# A nanobody against a bacterial aldehyde-activating protein

The nanobody covered a surface of the bacterial aldehyde-activating protein built from strands, short helices and loops. Hydrophobic side chains lay across the strands, while histidines, acidic residues and a tryptophan offered further contacts around them.

Target sequence: MTKAYSGSCHCGSVRFKAEVDLAQGTSRCNCSICTKSRFWKAVIASDAFTLTAGEDQIGQYRFGSETIIHCFCTRCGVKPFGRVEMGEHGSFVAINVACLDQLSPEDFSALPIAYENGREDDWDNAPIPTAYL

Starting nanobody: QVQLQESGGGLVQAGGSLRLSCAASGRLVGIPVMGWFRQAPGKEREFVAAILLINGRTNYADSVKGRFTISRDNAKNTVYLQMNSLKPEDTAVYYCAAERIPLSSDYISYWGQGTQVTVSS

Predicted structure:
Amino acid sequence: MTKAYSGSCHCGSVRFKAEVDLAQGTSRCNCSICTKSRFWKAVIASDAFTLTAGEDQIGQYRFGSETIIHCFCTRCGVKPFGRVEMGEHGSFVAINVACLDQLSPEDFSALPIAYENGREDDWDNAPIPTAYL
Amino acid sequence: QVQLQESGGGLVQAGGSLRLSCAASGRLVGIPVMGWFRQAPGKEREFVAAILLINGRTNYADSVKGRFTISRDNAKNTVYLQMNSLKPEDTAVYYCAAERIPLSSDYISYWGQGTQVTVSS
Repeated sequence: MTKAYSGSCHCGSVRFKAEVDLAQGTSRCNCSICTKSRFWKAVIASDAFTLTAGEDQIGQYRFGSETIIHCFCTRCGVKPFGRVEMGEHGSFVAINVACLDQLSPEDFSALPIAYENGREDDWDNAPIPTAYL
Repeated sequence: QVQLQESGGGLVQAGGSLRLSCAASGRLVGIPVMGWFRQAPGKEREFVAAILLINGRTNYADSVKGRFTISRDNAKNTVYLQMNSLKPEDTAVYYCAAERIPLSSDYISYWGQGTQVTVSS
């Protein structure tokens, strides 16, 4: 069931709202960007995402194909989200689930997580090992 | 291992209706969008409709707005395309598509085998 969440970086400068059904799935990937940023992904439509503070505190990072714009707080370094444009398929935001403010540790622990093998570009099989993700 | 299986195509008279189905299986978590494309003989594949799985929002090509409806079954990994007021120009092979959005690379598209829709005058 879709719920409205508030989310933020660590220092509070970047804040957002997101409408998401976290039971539809979250993921963690062993690719280098996700591993280094500790990014716990849930993808939503851009119209389900509202930046509520800190537009001028966001740094942007692009690499490779530059399809993803990685957005981080310039004050504290936390990456709360990334933006994706897919043409006629729409615009999306990948939110960092760890940045959602209304989840207890029990709520976080109950979320479904799929592990992705971006390191080997193998989206059909979960990677091994996953404990460090 | 994302697999998409279309069904529901066929021959129909102009003005008629058909309902296409696309059953998805495999590793579906993290796929935010599914949709339909179509390809008529000698033409490039074109977008028809998409549905965002996380919130049910829909998008349509102008040529089908008001006539086609994309929907999904919340309990099943299935999307549907209800096609009403069909015209001969809707004749095409209809392909189901699903998209994955890695953070390290371009997005990844998965395609079904296609189902033929033929609209006779």

All structures and binding effects described here came from computation and were not tested experimentally. Residues are numbered sequentially along each chain, without an antibody numbering scheme. Each step made replacements in the nanobody and was compared with the parent sequence, the best design up to that point.

## CDR3 and the neighboring loops

The first step changed arginine 100 to isoleucine in CDR3, which lowered predicted affinity. Both side chains lay against target Trp123. The binder's Tyr110 gained a hydrogen bond to that tryptophan's backbone, while its Asp106 lost contact with target Ser65. These shifts did not clearly explain the decline, although arginine's charge may have suited the acidic target residues nearby. Arg100 was retained.

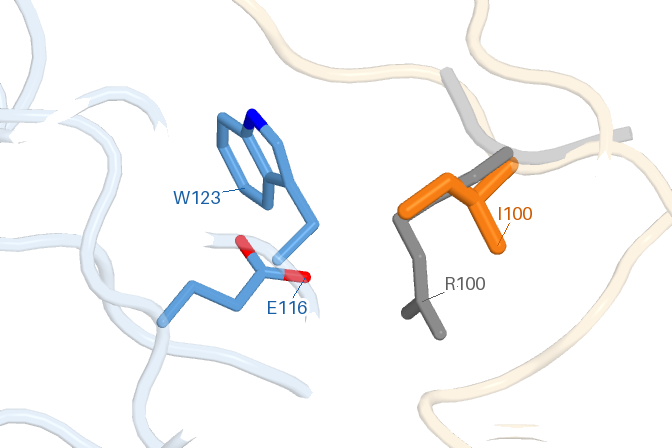
Arginine 100 to isoleucine beside target Glu116 and Trp123, with the old side chain gray, the new one orange and target residues blue. Dashes in these pictures mark polar contacts in a single prediction; the description keeps to bonds found in a majority of the models.

The binder was next changed by isoleucine 54 to glutamine in CDR2 and glutamate 99 to histidine in CDR3, and predicted binding was enhanced. Ile54 had rested on target Val20, Val43 and Ile44, whereas Gln54 hydrogen-bonded to the backbone of target Asp21. His99, like the glutamate, touched target Met86 and hydrogen-bonded to target His89. Either the new polar contact or the removal of a negative charge could have helped. Both replacements entered the parent sequence.

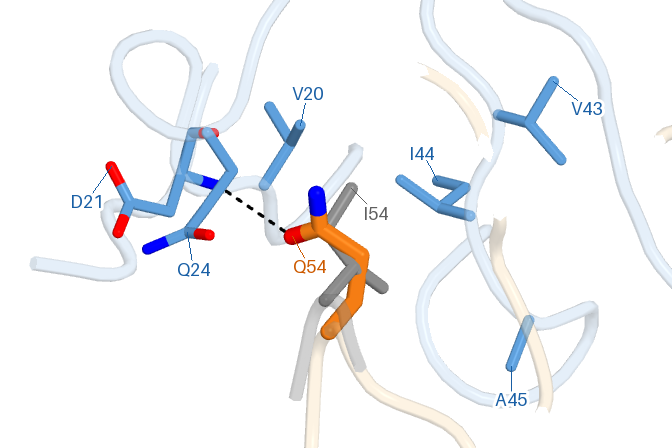
Isoleucine 54 to glutamine among target Val20, Asp21, Val43 and Ile44.

The binder with leucine 28 changed to asparagine matched the parent sequence in predicted binding. Neither side chain at this CDR1 position made lasting contact with the target, which probably explained the tolerance. The parent stayed unchanged.

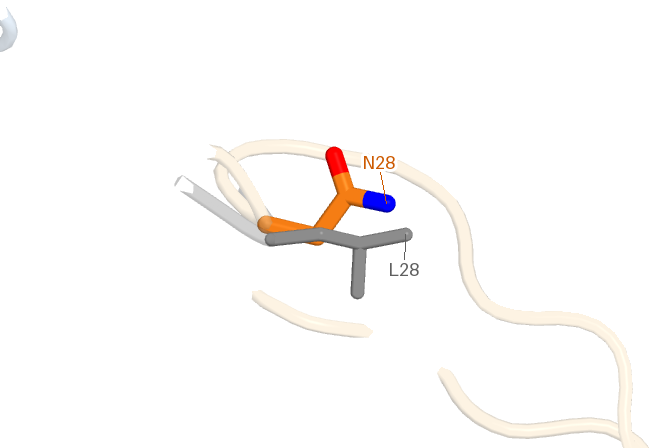
Leucine 28 to asparagine, with no target residue near enough to be drawn.

Changing aspartate 106 to asparagine in CDR3 left predicted affinity about the same. The amide preserved the contact with target Ser65 and the hydrogen bond to target Thr67, and the residue's backbone added a bond to Ser65. The negative charge therefore seemed dispensable, but the replacement was not adopted at this step.

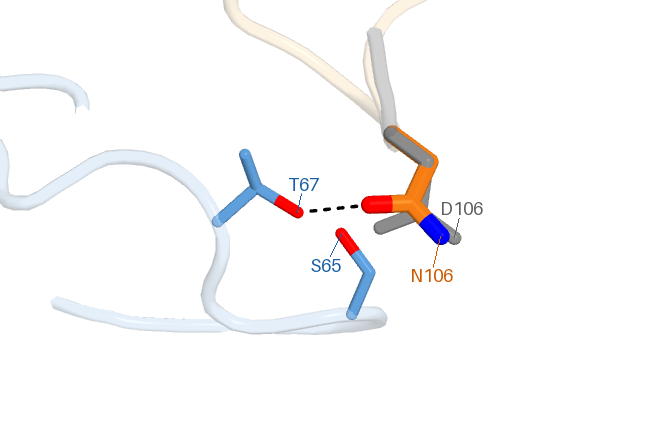
Aspartate 106 to asparagine beside target Ser65 and Thr67.

The next step combined valine 33 to alanine, asparagine 55 to lysine, asparagine 59 to tyrosine and leucine 103 to tyrosine, and modeled binding was impaired. In CDR1, Ala33 still touched target Phe92. In CDR2, Lys55 gained a salt bridge to target Glu19, and Tyr59 hydrogen-bonded to target Asp47 in place of the Glu88 backbone. In CDR3, Tyr103 occupied the leucine's pocket among target Cys34, Phe39 and Lys41, adding Ile33 but losing Ile68. The binder's Leu52 and Ile101 lost contact with target Phe92 and Met86, respectively. Disturbed hydrophobic packing may have outweighed the gains, and the set was dropped.

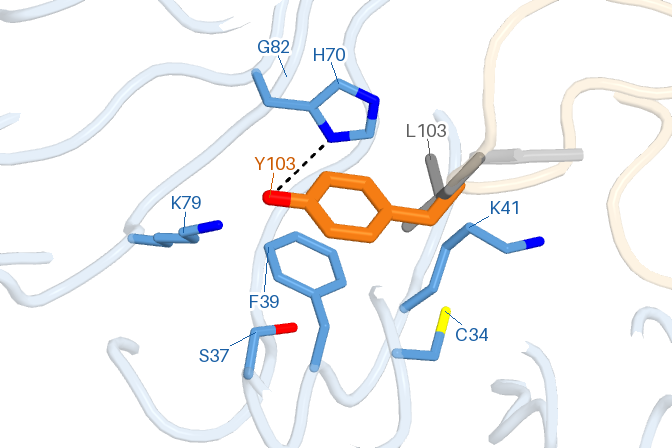
Leucine 103 to tyrosine among target Cys34, Phe39, Lys41 and His70.

With arginine 100 changed to serine and isoleucine 108 to lysine, the binder underperformed the parent sequence in the predictions. Both original CDR3 residues had leaned on target Trp123. Lys108 still did, but the short serine made no lasting contact. Poorer coverage of the indole ring was a plausible cause, though the replacements were not separated. Neither was kept.

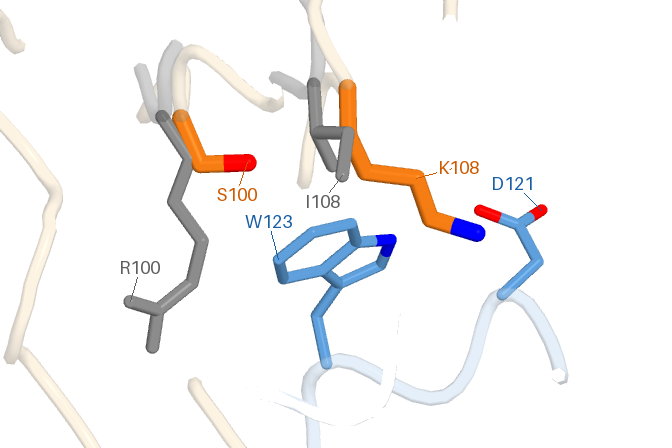
Arginine 100 to serine and isoleucine 108 to lysine near target Asp121 and Trp123.

## Charged and polar contacts

Changing arginine 57 to lysine in CDR2 had little effect on predicted affinity. Lysine preserved the salt bridge to target Asp47, suggesting that either cation could serve. New hydrogen bonds from the binder's Gln54 and Asn74 to target Gly25 and Gln24 brought no evident advantage, and Arg57 remained.

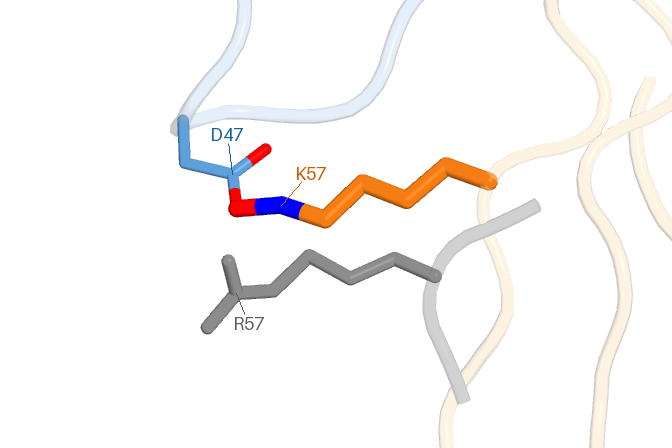
Arginine 57 to lysine beside target Asp47.

The binder was then changed by aspartate 106 to glutamate, with no net effect on modeled binding. The longer acid lost the hydrogen bond to target Thr67, while its backbone gained one to target Ser65. The exchange appeared roughly even and was not carried forward.

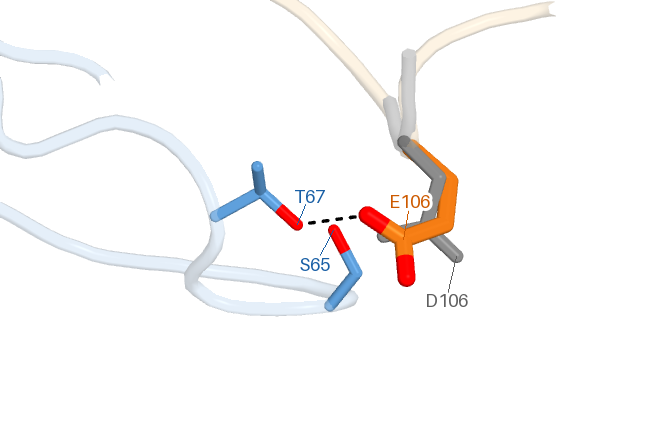
Aspartate 106 to glutamate beside target Ser65 and Thr67.

## The CDR3 pocket and its surroundings

A binder combining leucine 28 to asparagine, leucine 52 to serine, leucine 103 to methionine and aspartate 106 to asparagine was predicted to outbind the parent sequence. Asn28 stayed clear of the target. Ser52 in CDR2 largely gave up the leucine's contacts with target Ala45 and Phe92, and Asn106 only grazed target Ser65 and Thr67. Met103 preserved the leucine's pocket contacts and backbone hydrogen bond to target His70, and also packed against target His70 and Ala94.

A flexible, unbranched methionine may have filled this pocket more fully. The replacements at 28 and 106 had been neutral alone, which pointed toward 52 or 103 without isolating either. All four entered the parent sequence.

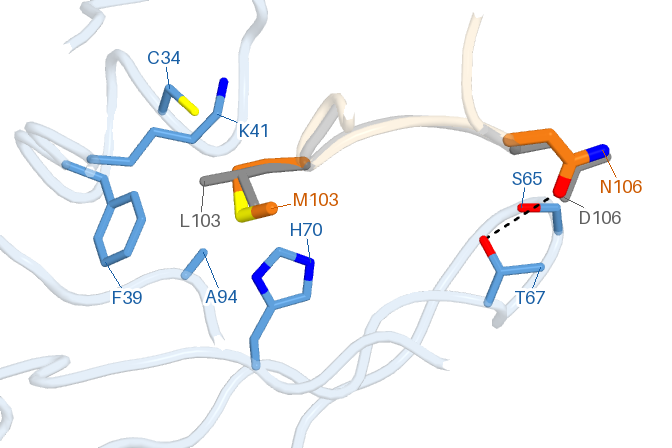
Leucine 103 to methionine and aspartate 106 to asparagine, with target Cys34, Phe39, Lys41, Ser65, Thr67, His70 and Ala94.

Changing proline 102 to histidine and isoleucine 108 to leucine kept predicted affinity about level. Both CDR3 positions still touched target Trp123, and His102 also reached target Cys31 and hydrogen-bonded to the Gly118 backbone. Losses elsewhere, including the backbone bond between binder Gln1 and target Asp124, may have canceled these gains. The pair was not kept.

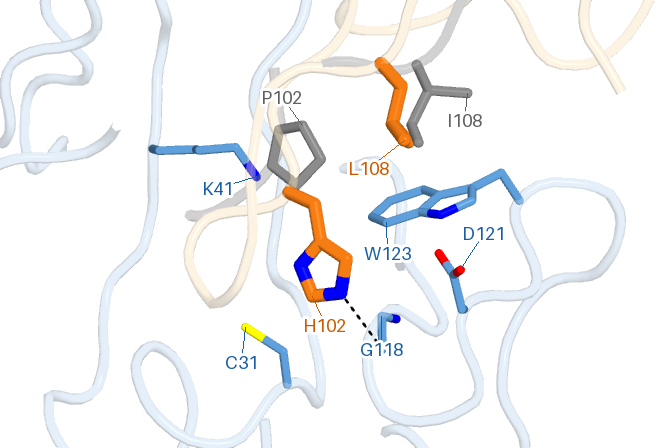
Proline 102 to histidine and isoleucine 108 to leucine near target Cys31, Gly118 and Trp123.

The following step changed arginine 27 to lysine, isoleucine 101 to valine, serine 105 to alanine and asparagine 106 to lysine, with no net effect on predicted binding. Lys27 in CDR1 lost the arginine's hydrogen bonds to the backbone of target Tyr115 and Trp123, perhaps because it lacked the broad guanidinium group. Val101 traded target Phe92 for Val43. Ala105, like the serine, scarcely met the target, and Lys106 rested on target Thr67. The parent sequence was retained.

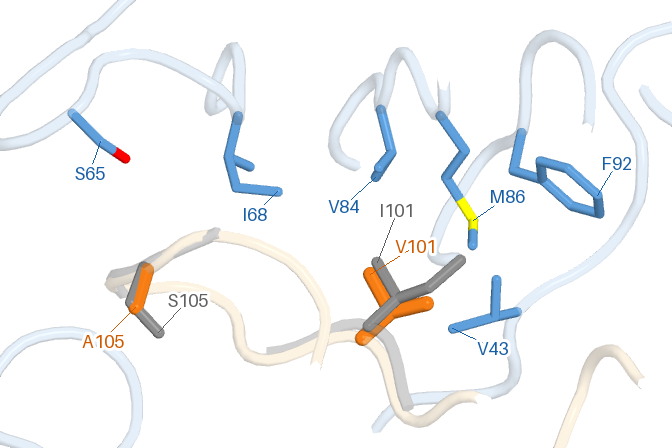
Isoleucine 101 to valine and serine 105 to alanine, with target Val43, Ser65, Ile68, Val84, Met86 and Phe92.

## The CDR2 edge

The binder with asparagine 55 changed to phenylalanine fell short of the parent sequence in predicted binding. Asn55 had hydrogen-bonded to target Asp47 and touched Ala48. The ring kept the Ala48 contact and reached target Thr2 and Glu19, but could not supply that bond. A large nonpolar group seemed poorly suited to this acidic edge, and Asn55 stayed.

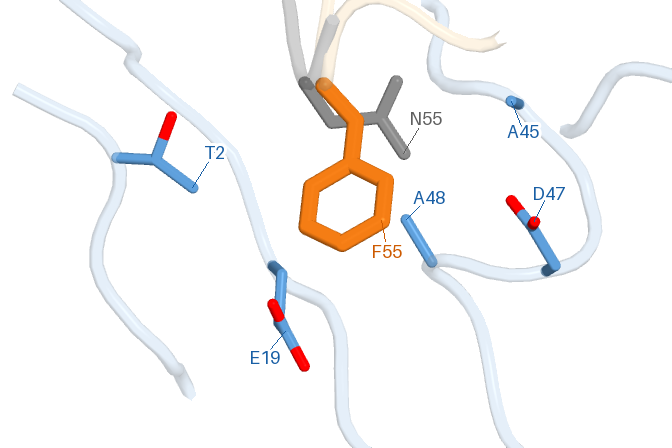
Asparagine 55 to phenylalanine among target Thr2, Glu19, Asp47 and Ala48.

Changing asparagine 59 to phenylalanine and serine 105 to glutamate lowered predicted affinity. Phe59 settled against target His89, Gly90 and Phe92, where asparagine had made little contact. Glu105 remained marginal to the interface, and the binder's Ser104 lost contact with target Phe63. The contacts did not settle which replacement was responsible, and both were dropped.

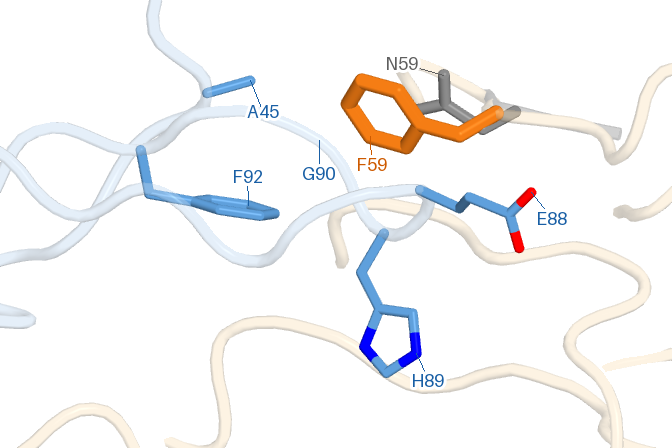
Asparagine 59 to phenylalanine near target Glu88, His89, Gly90 and Phe92.

## CDR3 across the target strands

The binder was next changed by isoleucine 101 to valine alone, and modeled binding was enhanced. Valine preserved the backbone hydrogen bond to target Lys41 and the packing against target Val84 and Met86, again exchanging Phe92 for Val43. The binder's Tyr107 gained contact with target His89, although its Arg57 lost the salt bridge to target Asp47. The smaller side chain may have seated the loop better, a benefit apparently masked by its companions in the earlier combination. Val101 joined the parent sequence.

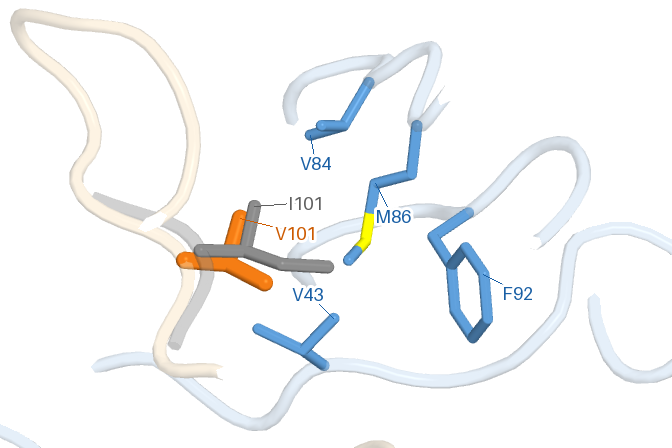
Isoleucine 101 to valine among target Val43, Val84, Met86 and Phe92.

A binder with valine 101 changed to asparagine, methionine 103 to leucine, serine 104 to tyrosine and serine 105 to arginine was predicted to bind far less well than the parent sequence. No reliable bound arrangement emerged, so its contacts could not be assigned. A polar amide on the hydrophobic strands may have been costly, as may a bulky ring where Ser104 had fitted against target Cys31 and Phe63. The set was discarded.

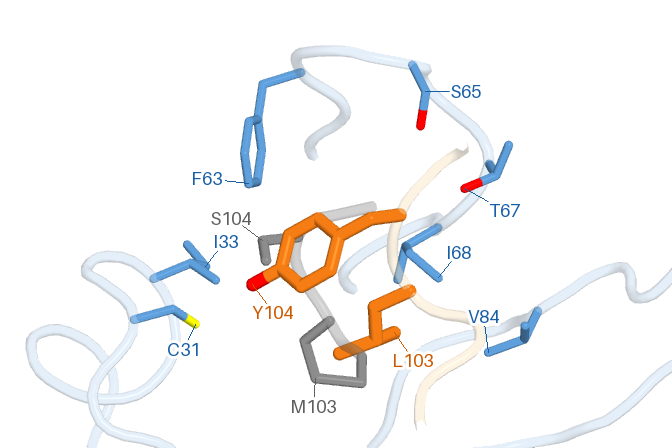
Methionine 103 to leucine and serine 104 to tyrosine, overlaid on the parent's pose near target Cys31, Ile33, Phe63 and Ile68.

Changing alanine 50 to serine and methionine 103 to isoleucine sharply lowered predicted affinity. Ser50 in CDR2 lost the alanine's contact with target His89. Ile103 remained in the pocket and touched target Ile68, but lost target Ala94 and the backbone hydrogen bond to His70. The binder's Arg57 regained target Asp47, while its Asn55 lost that partner. Branching close to the backbone may have hindered the fit at 103, though the serine could also have contributed. Neither was kept.

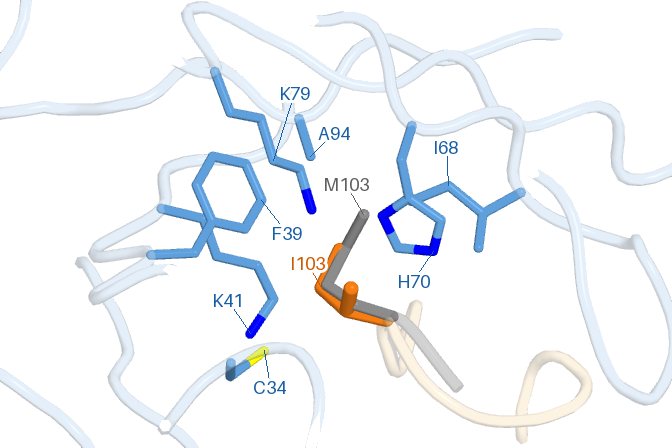
Methionine 103 to isoleucine among target Cys34, Phe39, Lys41, Ile68, His70 and Ala94.

## The assembled interface

The best design carried Asn28, Ser52, Gln54, His99, Val101, Met103 and Asn106. It was predicted to bind far better than the starting nanobody, with a confidently modeled interface.

Final nanobody: QVQLQESGGGLVQAGGSLRLSCAASGRNVGIPVMGWFRQAPGKEREFVAAISLQNGRTNYADSVKGRFTISRDNAKNTVYLQMNSLKPEDTAVYYCAAHRVPMSSNYISYWGQGTQVTVSS

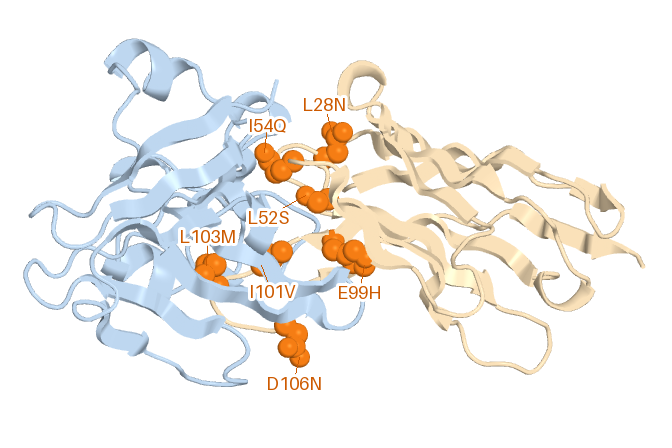
The final complex, with the target pale blue, the binder pale orange and side chains differing from the start as orange spheres.

The predictions favored a binder anchored by CDR3. Position 101 suited a compact hydrophobic residue over target Val43, Val84 and Met86. Position 103 suited a flexible hydrophobic chain, with methionine reaching target Cys34, Phe39 and Ala94. Backbone hydrogen bonds from these positions to target Lys41 and His70 accompanied the packing.

Around this center, the favored design placed His99 and Ala50 against target His89, and Pro102, Ile108 and Tyr110 over target Trp123. It retained Arg100, which finally formed a salt bridge with target Glu116, and offered the polar Gln54 and Asn55 to the target's acidic edge. Binder positions 28 and 106 were tolerant, and 57 accepted either arginine or lysine.

The predictions argued against isoleucine at 100 and phenylalanine at 55. With less certainty, because the replacements came in groups, they also disfavored serine at 50 or 100, aromatics at 59, tyrosine or isoleucine at 103, and a polar 101 combined with bulky residues at 104 and 105.